# Nanobody substitutions at the ArsD interface

Target, the arsenical resistance operon repressor ArsD from Lentisphaerota: MKTLKIYDPPMCCSTGVCGPSVNSELVSFAGTVNGLKKAGINVERYNLSQQPQAFVMNPEVQRFLKEKGQQGLPIIFFNDDVAFEGRYPSRQELLDIVNIDSFPSENCKCKEGSKCCSGN

Starting nanobody: EVQLVESGGGLVQPGGSLRLSCAASGVTFSYGTMGWFRQAPGKGREFVATHSRGYVTARTNYADSVKGRFTISRDNAGNSVYLQMNSLRAEDTAVYYCLFRPVYSGRSPGKYEYWGQGTQVTVSS

Predicted complex (target, then binder):
Amino acid sequence: MKTLKIYDPPMCCSTGVCGPSVNSELVSFAGTVNGLKKAGINVERYNLSQQPQAFVMNPEVQRFLKEKGQQGLPIIFFNDDVAFEGRYPSRQELLDIVNIDSFPSENCKCKEGSKCCSGN
Amino acid sequence: EVQLVESGGGLVQPGGSLRLSCAASGVTFSYGTMGWFRQAPGKGREFVATHSRGYVTARTNYADSVKGRFTISRDNAGNSVYLQMNSLRAEDTAVYYCLFRPVYSGRSPGKYEYWGQGTQVTVSS
């Protein structure tokens, strides 16, 4: 199963709308994440102010915070591998990652972005 | 710009050994996934082995066809990956390609995966 795990910095909401200002990067990211959920991607999303226990329970995140501090967030995992840190990926970057199968998920050959199984 | 340079391929008899090396340049990532795929003539690319390095854990994965014969390793800086291939068989003959999936930090996106040019391994019976 394809799983995206997102660990956000402290924030009042994940949508990027806090008070009179709008963070367009977070709005765009939230929209993409919602699209991935509807497409069947398992998404877990936590932020440090609202779900601090999730950060404590993940050894990768604990070590990341010790080394980079909370200013290094977000950190984003795809299938338990670190994929992005210190920024939110674009829509295209997320689509590229979720469309590529994990190793070794197939018995046949796969090209980047292509069907698994060679007919060449 | 990211470049992957493979080396260590060659001609070897069945039962022999080779050690492949791949060095990543153009980036300074100590985390992420490096590994090997191979492609025999007229076939598609086949997974061989990966080494995924996180902040705490490292994971290795192998294709069933190479388990127990091949060992992947990675240098302390994480920019180079090695494949020790023992007990080689004719079916291991292929071009071996290095793979790199970097962790992107702080900037505009690059590619999700980078591939080397390949190094030929030939196991002649």
């Amino acid at each position: 199963m394809k799983t995206l795990k997102i660990y956000d910095p402290p924030m009042c909401c994940s949508t990027g709308v806090c008070g009179p200002s709008v963070n367009s990067e977070l709005v765009s990211f939230a929209g993409t994440v919602n699209g991935l959920k509807k497409a069947g991607i398992n998404v877990e999303r936590y932020n440090l102010s609202q779900q601090p226990q999730a950060f404590v329970m993940n050894p990768e995140v604990q070590r990341f915070l010790k080394e980079k501090g909370q200013q290094g967030l977000p950190i984003i995992f795809f299938n338990d591998d670190v994929a992005f840190e210190g920024r939110y990926p674009s829509r295209q970057e997320l689509l590229d990652i979720v469309n590529i199968d994990s190793f070794p998920s197939e018995n046949c050959k796969c090209k980047e972005g292509s069907k698994c199984c060679s007919g060449n | 710009e990211v470049q992957l340079v493979e080396s260590g391929g060659g001609l070897v008899q069945p039962g022999g050994s080779l050690r492949l090396s791949c060095a990543a340049s153009g980036v300074t990532f100590s985390y992420g996934t490096m590994g090997w795929f191979r492609q025999a003539p007229g076939k598609g690319r086949e997974f061989v082995a990966t080494h995924s390095r996180g902040y705490v854990t490292a994971r290795t994965n192998y294709a069933d066809s190479v388990k127990g014969r091949f060992t992947i390793s990675r240098d302390n800086a994480g920019n180079s990956v090695y494949l020790q291939m023992n007990s080689l068989r004719a079916e291991d003959t292929a071009v071996y390609y290095c793979l790199f999936r970097p962790v992107y930090s702080g900037r505009s996106p690059g590619k999700y995966e980078y591939w080397g040019q390949g190094t030929q391994v030939t196991v002649s019976s």

The site includes an ArsD strand from Asp81 to Glu85, a helix carrying Glu60, and a largely hydrophobic stretch from Ile97 to Phe103. The nanobody's CDR2 reaches the helix and strand, while CDR3 pairs with the strand's backbone. All substitutions are in the nanobody, and numbering is sequential along each chain, not by an antibody scheme. Structures and outcomes are computed, not measured, and reflect how a model judges each predicted interface.

## CDR2 and CDR3 across the site

The first mutant has leucine in place of Thr50 and isoleucine in place of Arg101, and ranks far lower than the starting design. Both original residues rest against target Phe103. The mutant cannot be placed reliably, so the contacts do not show why more hydrophobic side chains fare badly beside this ring.

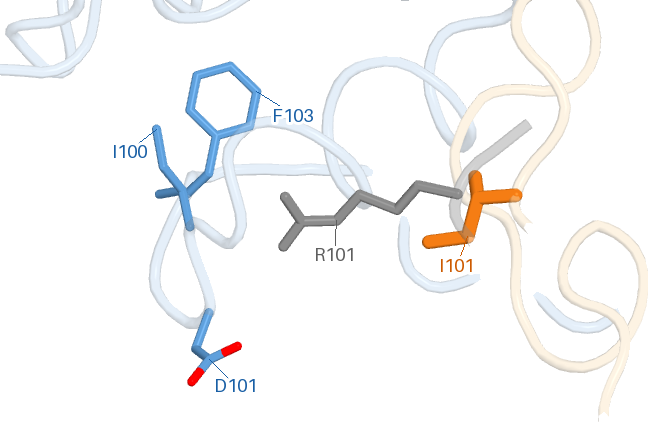
Isoleucine in place of Arg101 near target Ile100 and Phe103, with the old side chain gray, the new one orange and target residues blue. Each close-up shows one of several predicted models, with close polar atoms joined by dashes; a bond that most other predictions lack is treated as absent in the text.

Arginine in place of Ser52 with leucine in place of Tyr55 is strongly disfavored by the calculation. Tyr55 packs among target Arg63, Phe64, Ile75 and Val82 and hydrogen-bonds to Glu85, whereas Ser52 only grazes target Asp81. No dependable complex emerges, but losing the tyrosine's ring and hydroxyl is a plausible cause.

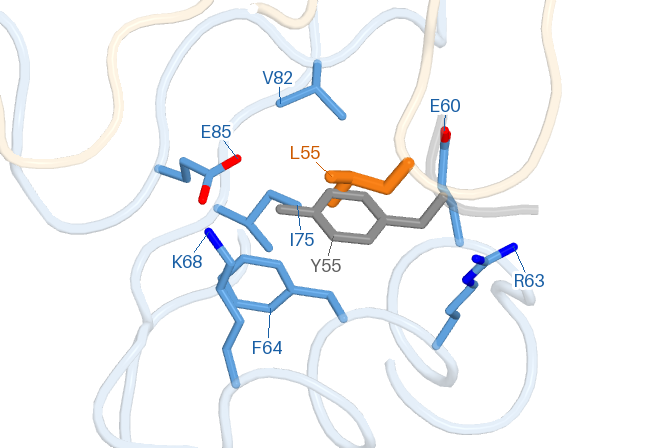
Leucine in place of Tyr55, among target Arg63, Phe64, Val82 and Glu85.

With valine in place of Leu99 and leucine in place of Val103, the predicted effect is negative. Leu99 has no consistent target contact, while Val103 sits on target Val82, Phe84 and Glu85. Leucine lacks the beta-branching that suits an extended backbone, though the mutant's geometry is too uncertain to confirm that explanation.

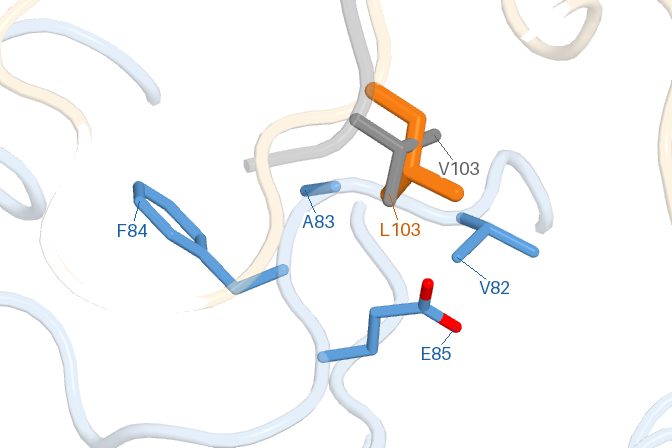
Leucine in place of Val103, beside target Val82 through Glu85.

A mutant with aspartate in place of Ser52 and isoleucine in place of Tyr104 ranks much lower. Tyr104 forms backbone hydrogen bonds with target Ala83 and Glu85, which isoleucine could in principle keep. Repulsion between the new aspartate and target Asp81 is a possible culprit, but the binding mode is unresolved.

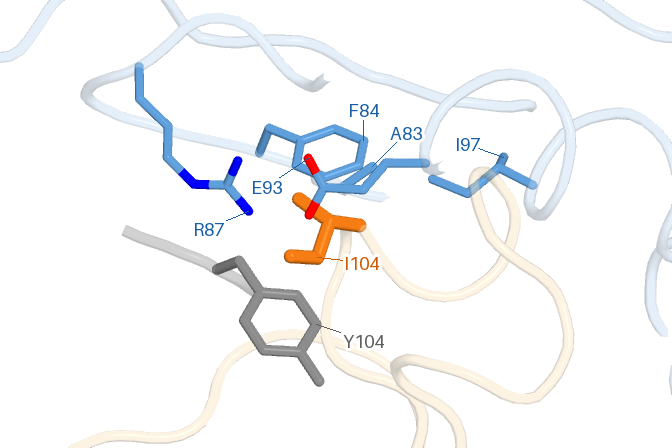
Isoleucine in place of Tyr104, overlaid on the earlier pose near target Ala83 and Phe84.

The calculation disfavors glutamine in place of Arg59 with glycine in place of Ser105. Arg59 forms a salt bridge with target Asp81, and Ser105 leans on target Glu85. The mutant has no reliable placement, but neutral glutamine cannot preserve the charge pair, which may explain the decline.

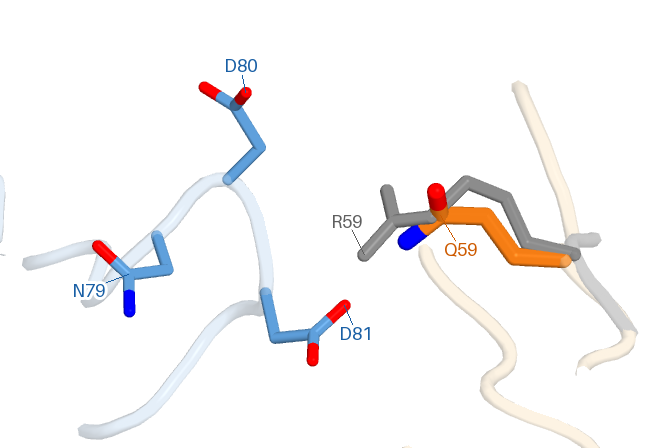
Glutamine in place of Arg59, overlaid on the earlier pose near target Asp80 and Asp81.

## The ArsD strand and its flanks

Serine in place of Thr50, phenylalanine in place of Tyr104 and serine in place of Gly106 leave the ranking essentially unchanged. The nanobody shifts: position 50 loses target Phe103, and positions 104 and 106 lose their backbone bonds to target Glu85. New packing may compensate, with Phe104 on target Phe84 and Glu93, and Ser106 on target Arg87. The starting design remains the current lead.

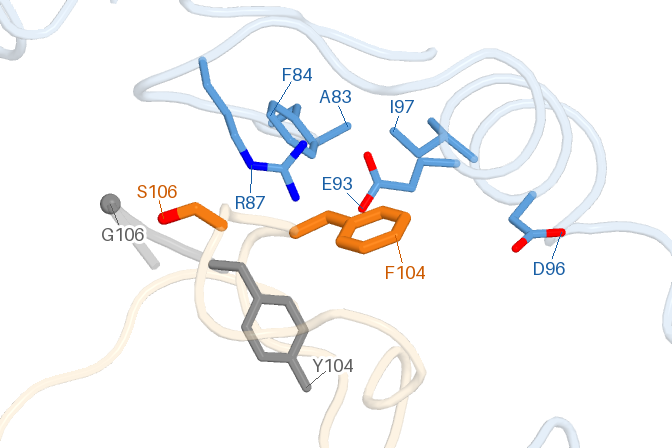
Phenylalanine in place of Tyr104 and serine in place of Gly106 near target Phe84 and Arg87, with the old binder overlaid on the new pose.

For leucine in place of Tyr55, isoleucine in place of Val103 and asparagine in place of Ser108, the predicted effect is strongly negative. Val103 lies on the target strand and Ser108 only brushes target Arg87; the new contacts are uncertain. Leu55 recurs in a poorly ranked mutant, casting suspicion on the loss of tyrosine without isolating it.

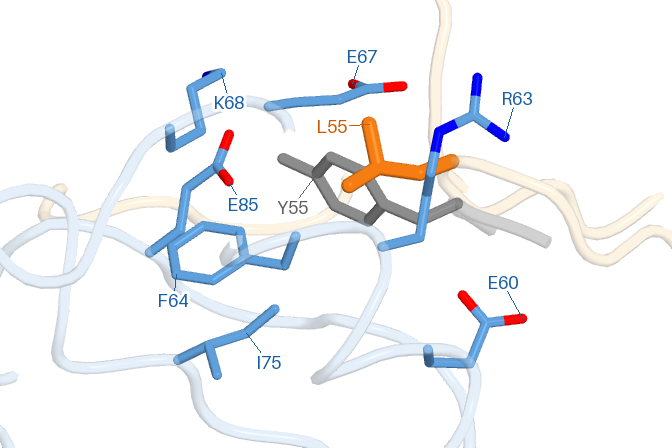
Leucine in place of Tyr55, overlaid on the earlier pose near target Arg63, Phe64 and Glu85.

A mutant with valine in place of Tyr104, tyrosine in place of Arg107 and asparagine in place of Glu113 ranks higher and becomes the current lead. Val104 keeps the backbone pairing and adds packing on target Phe84. Tyr107 settles against target Arg87, where arginine offered a like charge, and Asn113 hydrogen-bonds to the backbone of target Asp96.

As the nanobody shifts, its Phe37 and Leu99 reach target Ile100 and its Arg101 bonds to the backbone of target Ile97, while CDR2 loses some helix packing. Any of these substitutions could contribute to the gain.

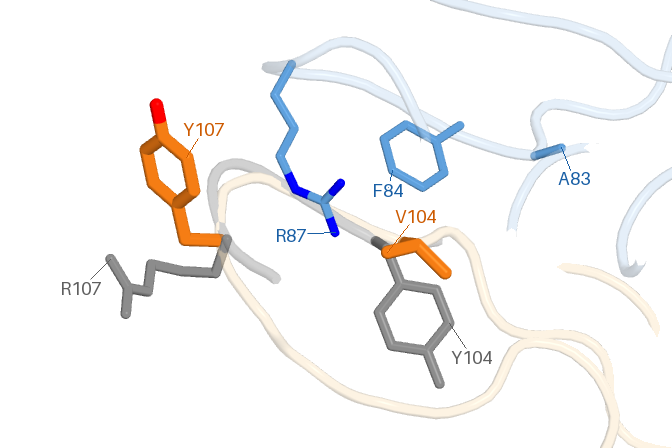
Valine in place of Tyr104 and tyrosine in place of Arg107, with target Ala83, Phe84 and Arg87.

Arginine in place of Ser52, lysine in place of Tyr55 and glutamate in place of Tyr112 are heavily disfavored. In the current lead, Ser52 hydrogen-bonds to target Asp81, Tyr55 contacts target Val82 and Glu85, and Tyr112 covers target Ala83, Asp96 and Ile97. No convincing complex is predicted; charged side chains probably substitute poorly for rings on these partly nonpolar surfaces.

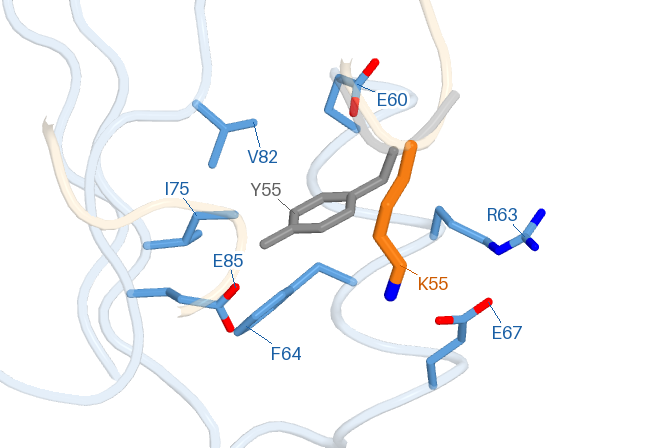
Lysine in place of Tyr55, overlaid on the earlier pose near target Glu60, Val82 and Glu85.

Tyrosine in place of Val103 with histidine in place of Asn113 ranks far below the current lead. Val103 fits against target Val82 and Glu85, and Asn113 bonds to target Asp96. The larger rings may crowd these spots, although the model cannot position the mutant with confidence.

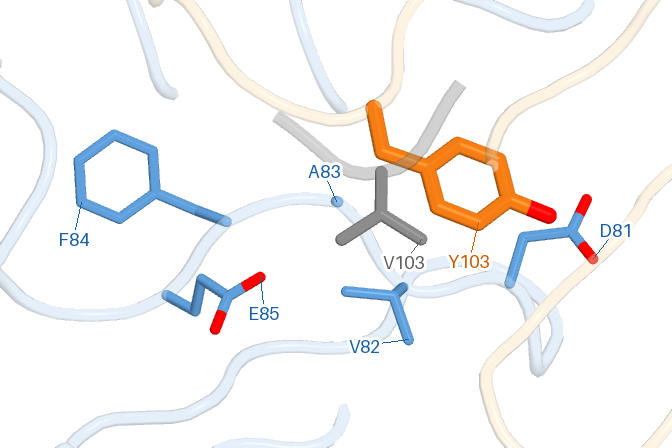
Tyrosine in place of Val103, beside target Asp81 through Glu85.

Serine in place of Thr33 and proline in place of Val103 have a large negative predicted effect. Position 33 still skims target Asp81, while Pro103 keeps target Val82 but loses Glu85. The nanobody moves, regaining helix contacts but giving up packing on target Ile100 and the bond to target Ile97. Proline may distort the neighboring backbone pairing.

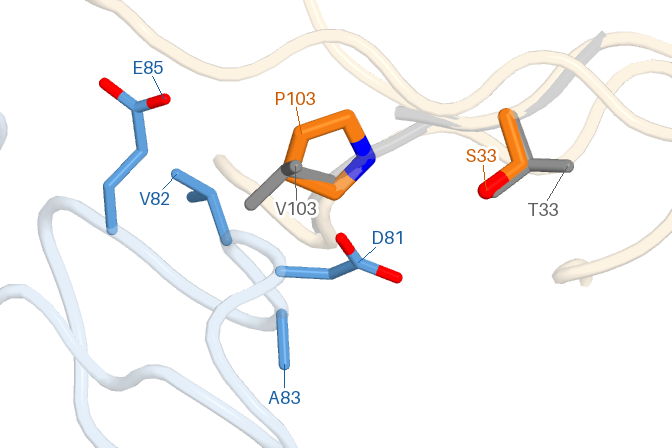
Proline in place of Val103 and serine in place of Thr33 near target Asp81, Val82 and Glu85, with the old binder overlaid on the new pose.

Leucine in place of Thr33 with alanine in place of Gly106 is favored by the calculation and becomes the current lead. Leu33 remains peripheral, brushing target Asp81 and now Ile100. Ala106 keeps the backbone bond to target Glu85 and trades a hydrogen bond to target Arg87 for packing on Gly86 and Arg87. Binder Tyr55 also regains target Arg63. The added methyl may fill a small gap, though its effect is not isolated.

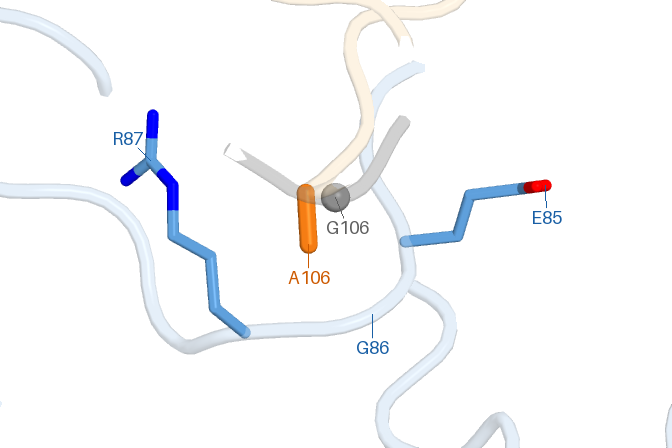
Alanine in place of Gly106, beside target Glu85, Gly86 and Arg87.

## Between the strand and the Glu60 helix

With tyrosine in place of Gly54, tyrosine in place of Leu99 and aspartate in place of Val104, the mutant ranks far lower. In the current lead, Gly54 and Leu99 lightly touch target Glu60 and Ile100, respectively, and Val104 rests on target Phe84. Added bulk or a charge against that ring could be responsible, but no trustworthy structure separates these possibilities.

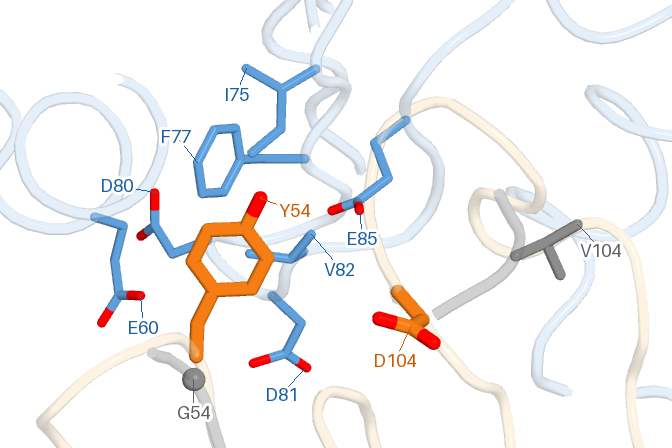
Tyrosine in place of Gly54 and aspartate in place of Val104, overlaid on the earlier pose with target Glu60, Val82 and Glu85.

For isoleucine in place of Val103 and glycine in place of Ser105, the predicted effect is positive, and both pass into the current lead. Ile103 still contacts target Val82 and Glu85, while Gly105 loosens its contact with Glu85. The nanobody shifts, and its Tyr107 reaches target Phe64, Lys68 and the backbone of Gly72, perhaps helped by glycine's flexibility. Both substitutions appear earlier in disfavored mutants, so their partners or the surrounding sequence evidently matter.

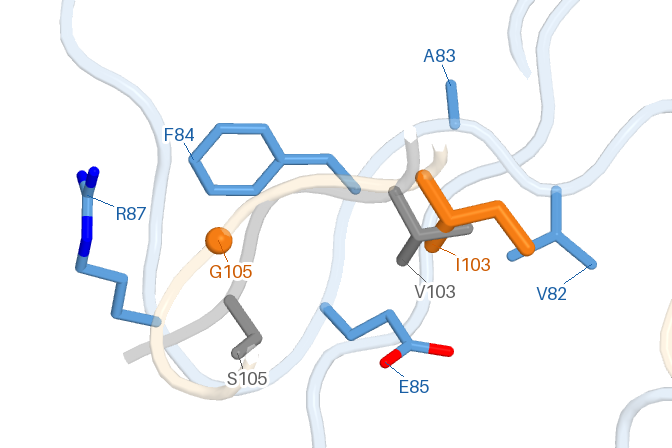
Isoleucine in place of Val103 and glycine in place of Ser105, with target Val82, Phe84, Glu85 and Arg87.

Aspartate in place of Thr57, proline in place of Arg59 and valine in place of Ile103 are disfavored. Position 57 loses its hydrogen bonds to target Glu60, and position 59 loses target Asp80 and the Asp81 salt bridge. Val103 adds target Phe84 and binder Tyr55 gains packing, but contacts with target Ile100 fall away. The lost polar contacts probably outweigh the gains.

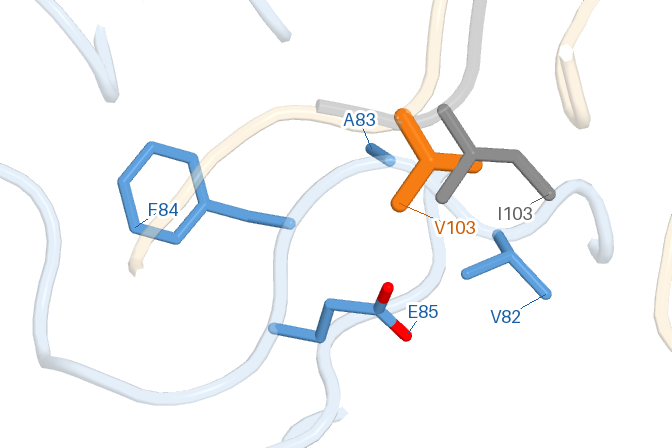
Valine in place of Ile103, beside target Val82 through Glu85.

## The whole interface

The best design carries Leu33, Ile103, Val104, Gly105, Ala106, Tyr107 and Asn113. It ranks far above the start, and its interface is confidently predicted.

Its sequence: EVQLVESGGGLVQPGGSLRLSCAASGVTFSYGLMGWFRQAPGKGREFVATHSRGYVTARTNYADSVKGRFTISRDNAGNSVYLQMNSLRAEDTAVYYCLFRPIVGAYSPGKYNYWGQGTQVTVSS

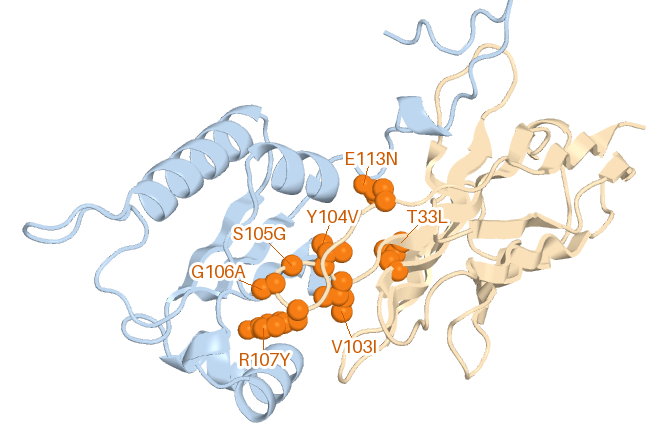
The final complex, with ArsD pale blue, the nanobody pale orange and side chains that differ from the start as orange spheres.

The predictions favor a CDR3 whose positions 104 and 106 pair with the backbone of target Ala83 and Glu85. They prefer beta-branched hydrophobic residues at 103 and 104, small ones at 105 and 106, tyrosine at 107 and a neutral hydrogen-bonding side chain at 113. In CDR2, favored designs keep Tyr55 between helix and strand, Thr57 on target Glu60, and Ser52 and Arg59 on target Asp81. Binder Phe37, Leu99, Arg101 and Tyr112 cover target Ile97 and Ile100.

Because every mutant combines substitutions, the preferences at single positions remain inferences. The predictions argue against removing the binder's rings at 55 or 112, placing charge at 52 or 104, putting proline or a bulky aromatic at 103, and giving up the arginines at 59 or 101.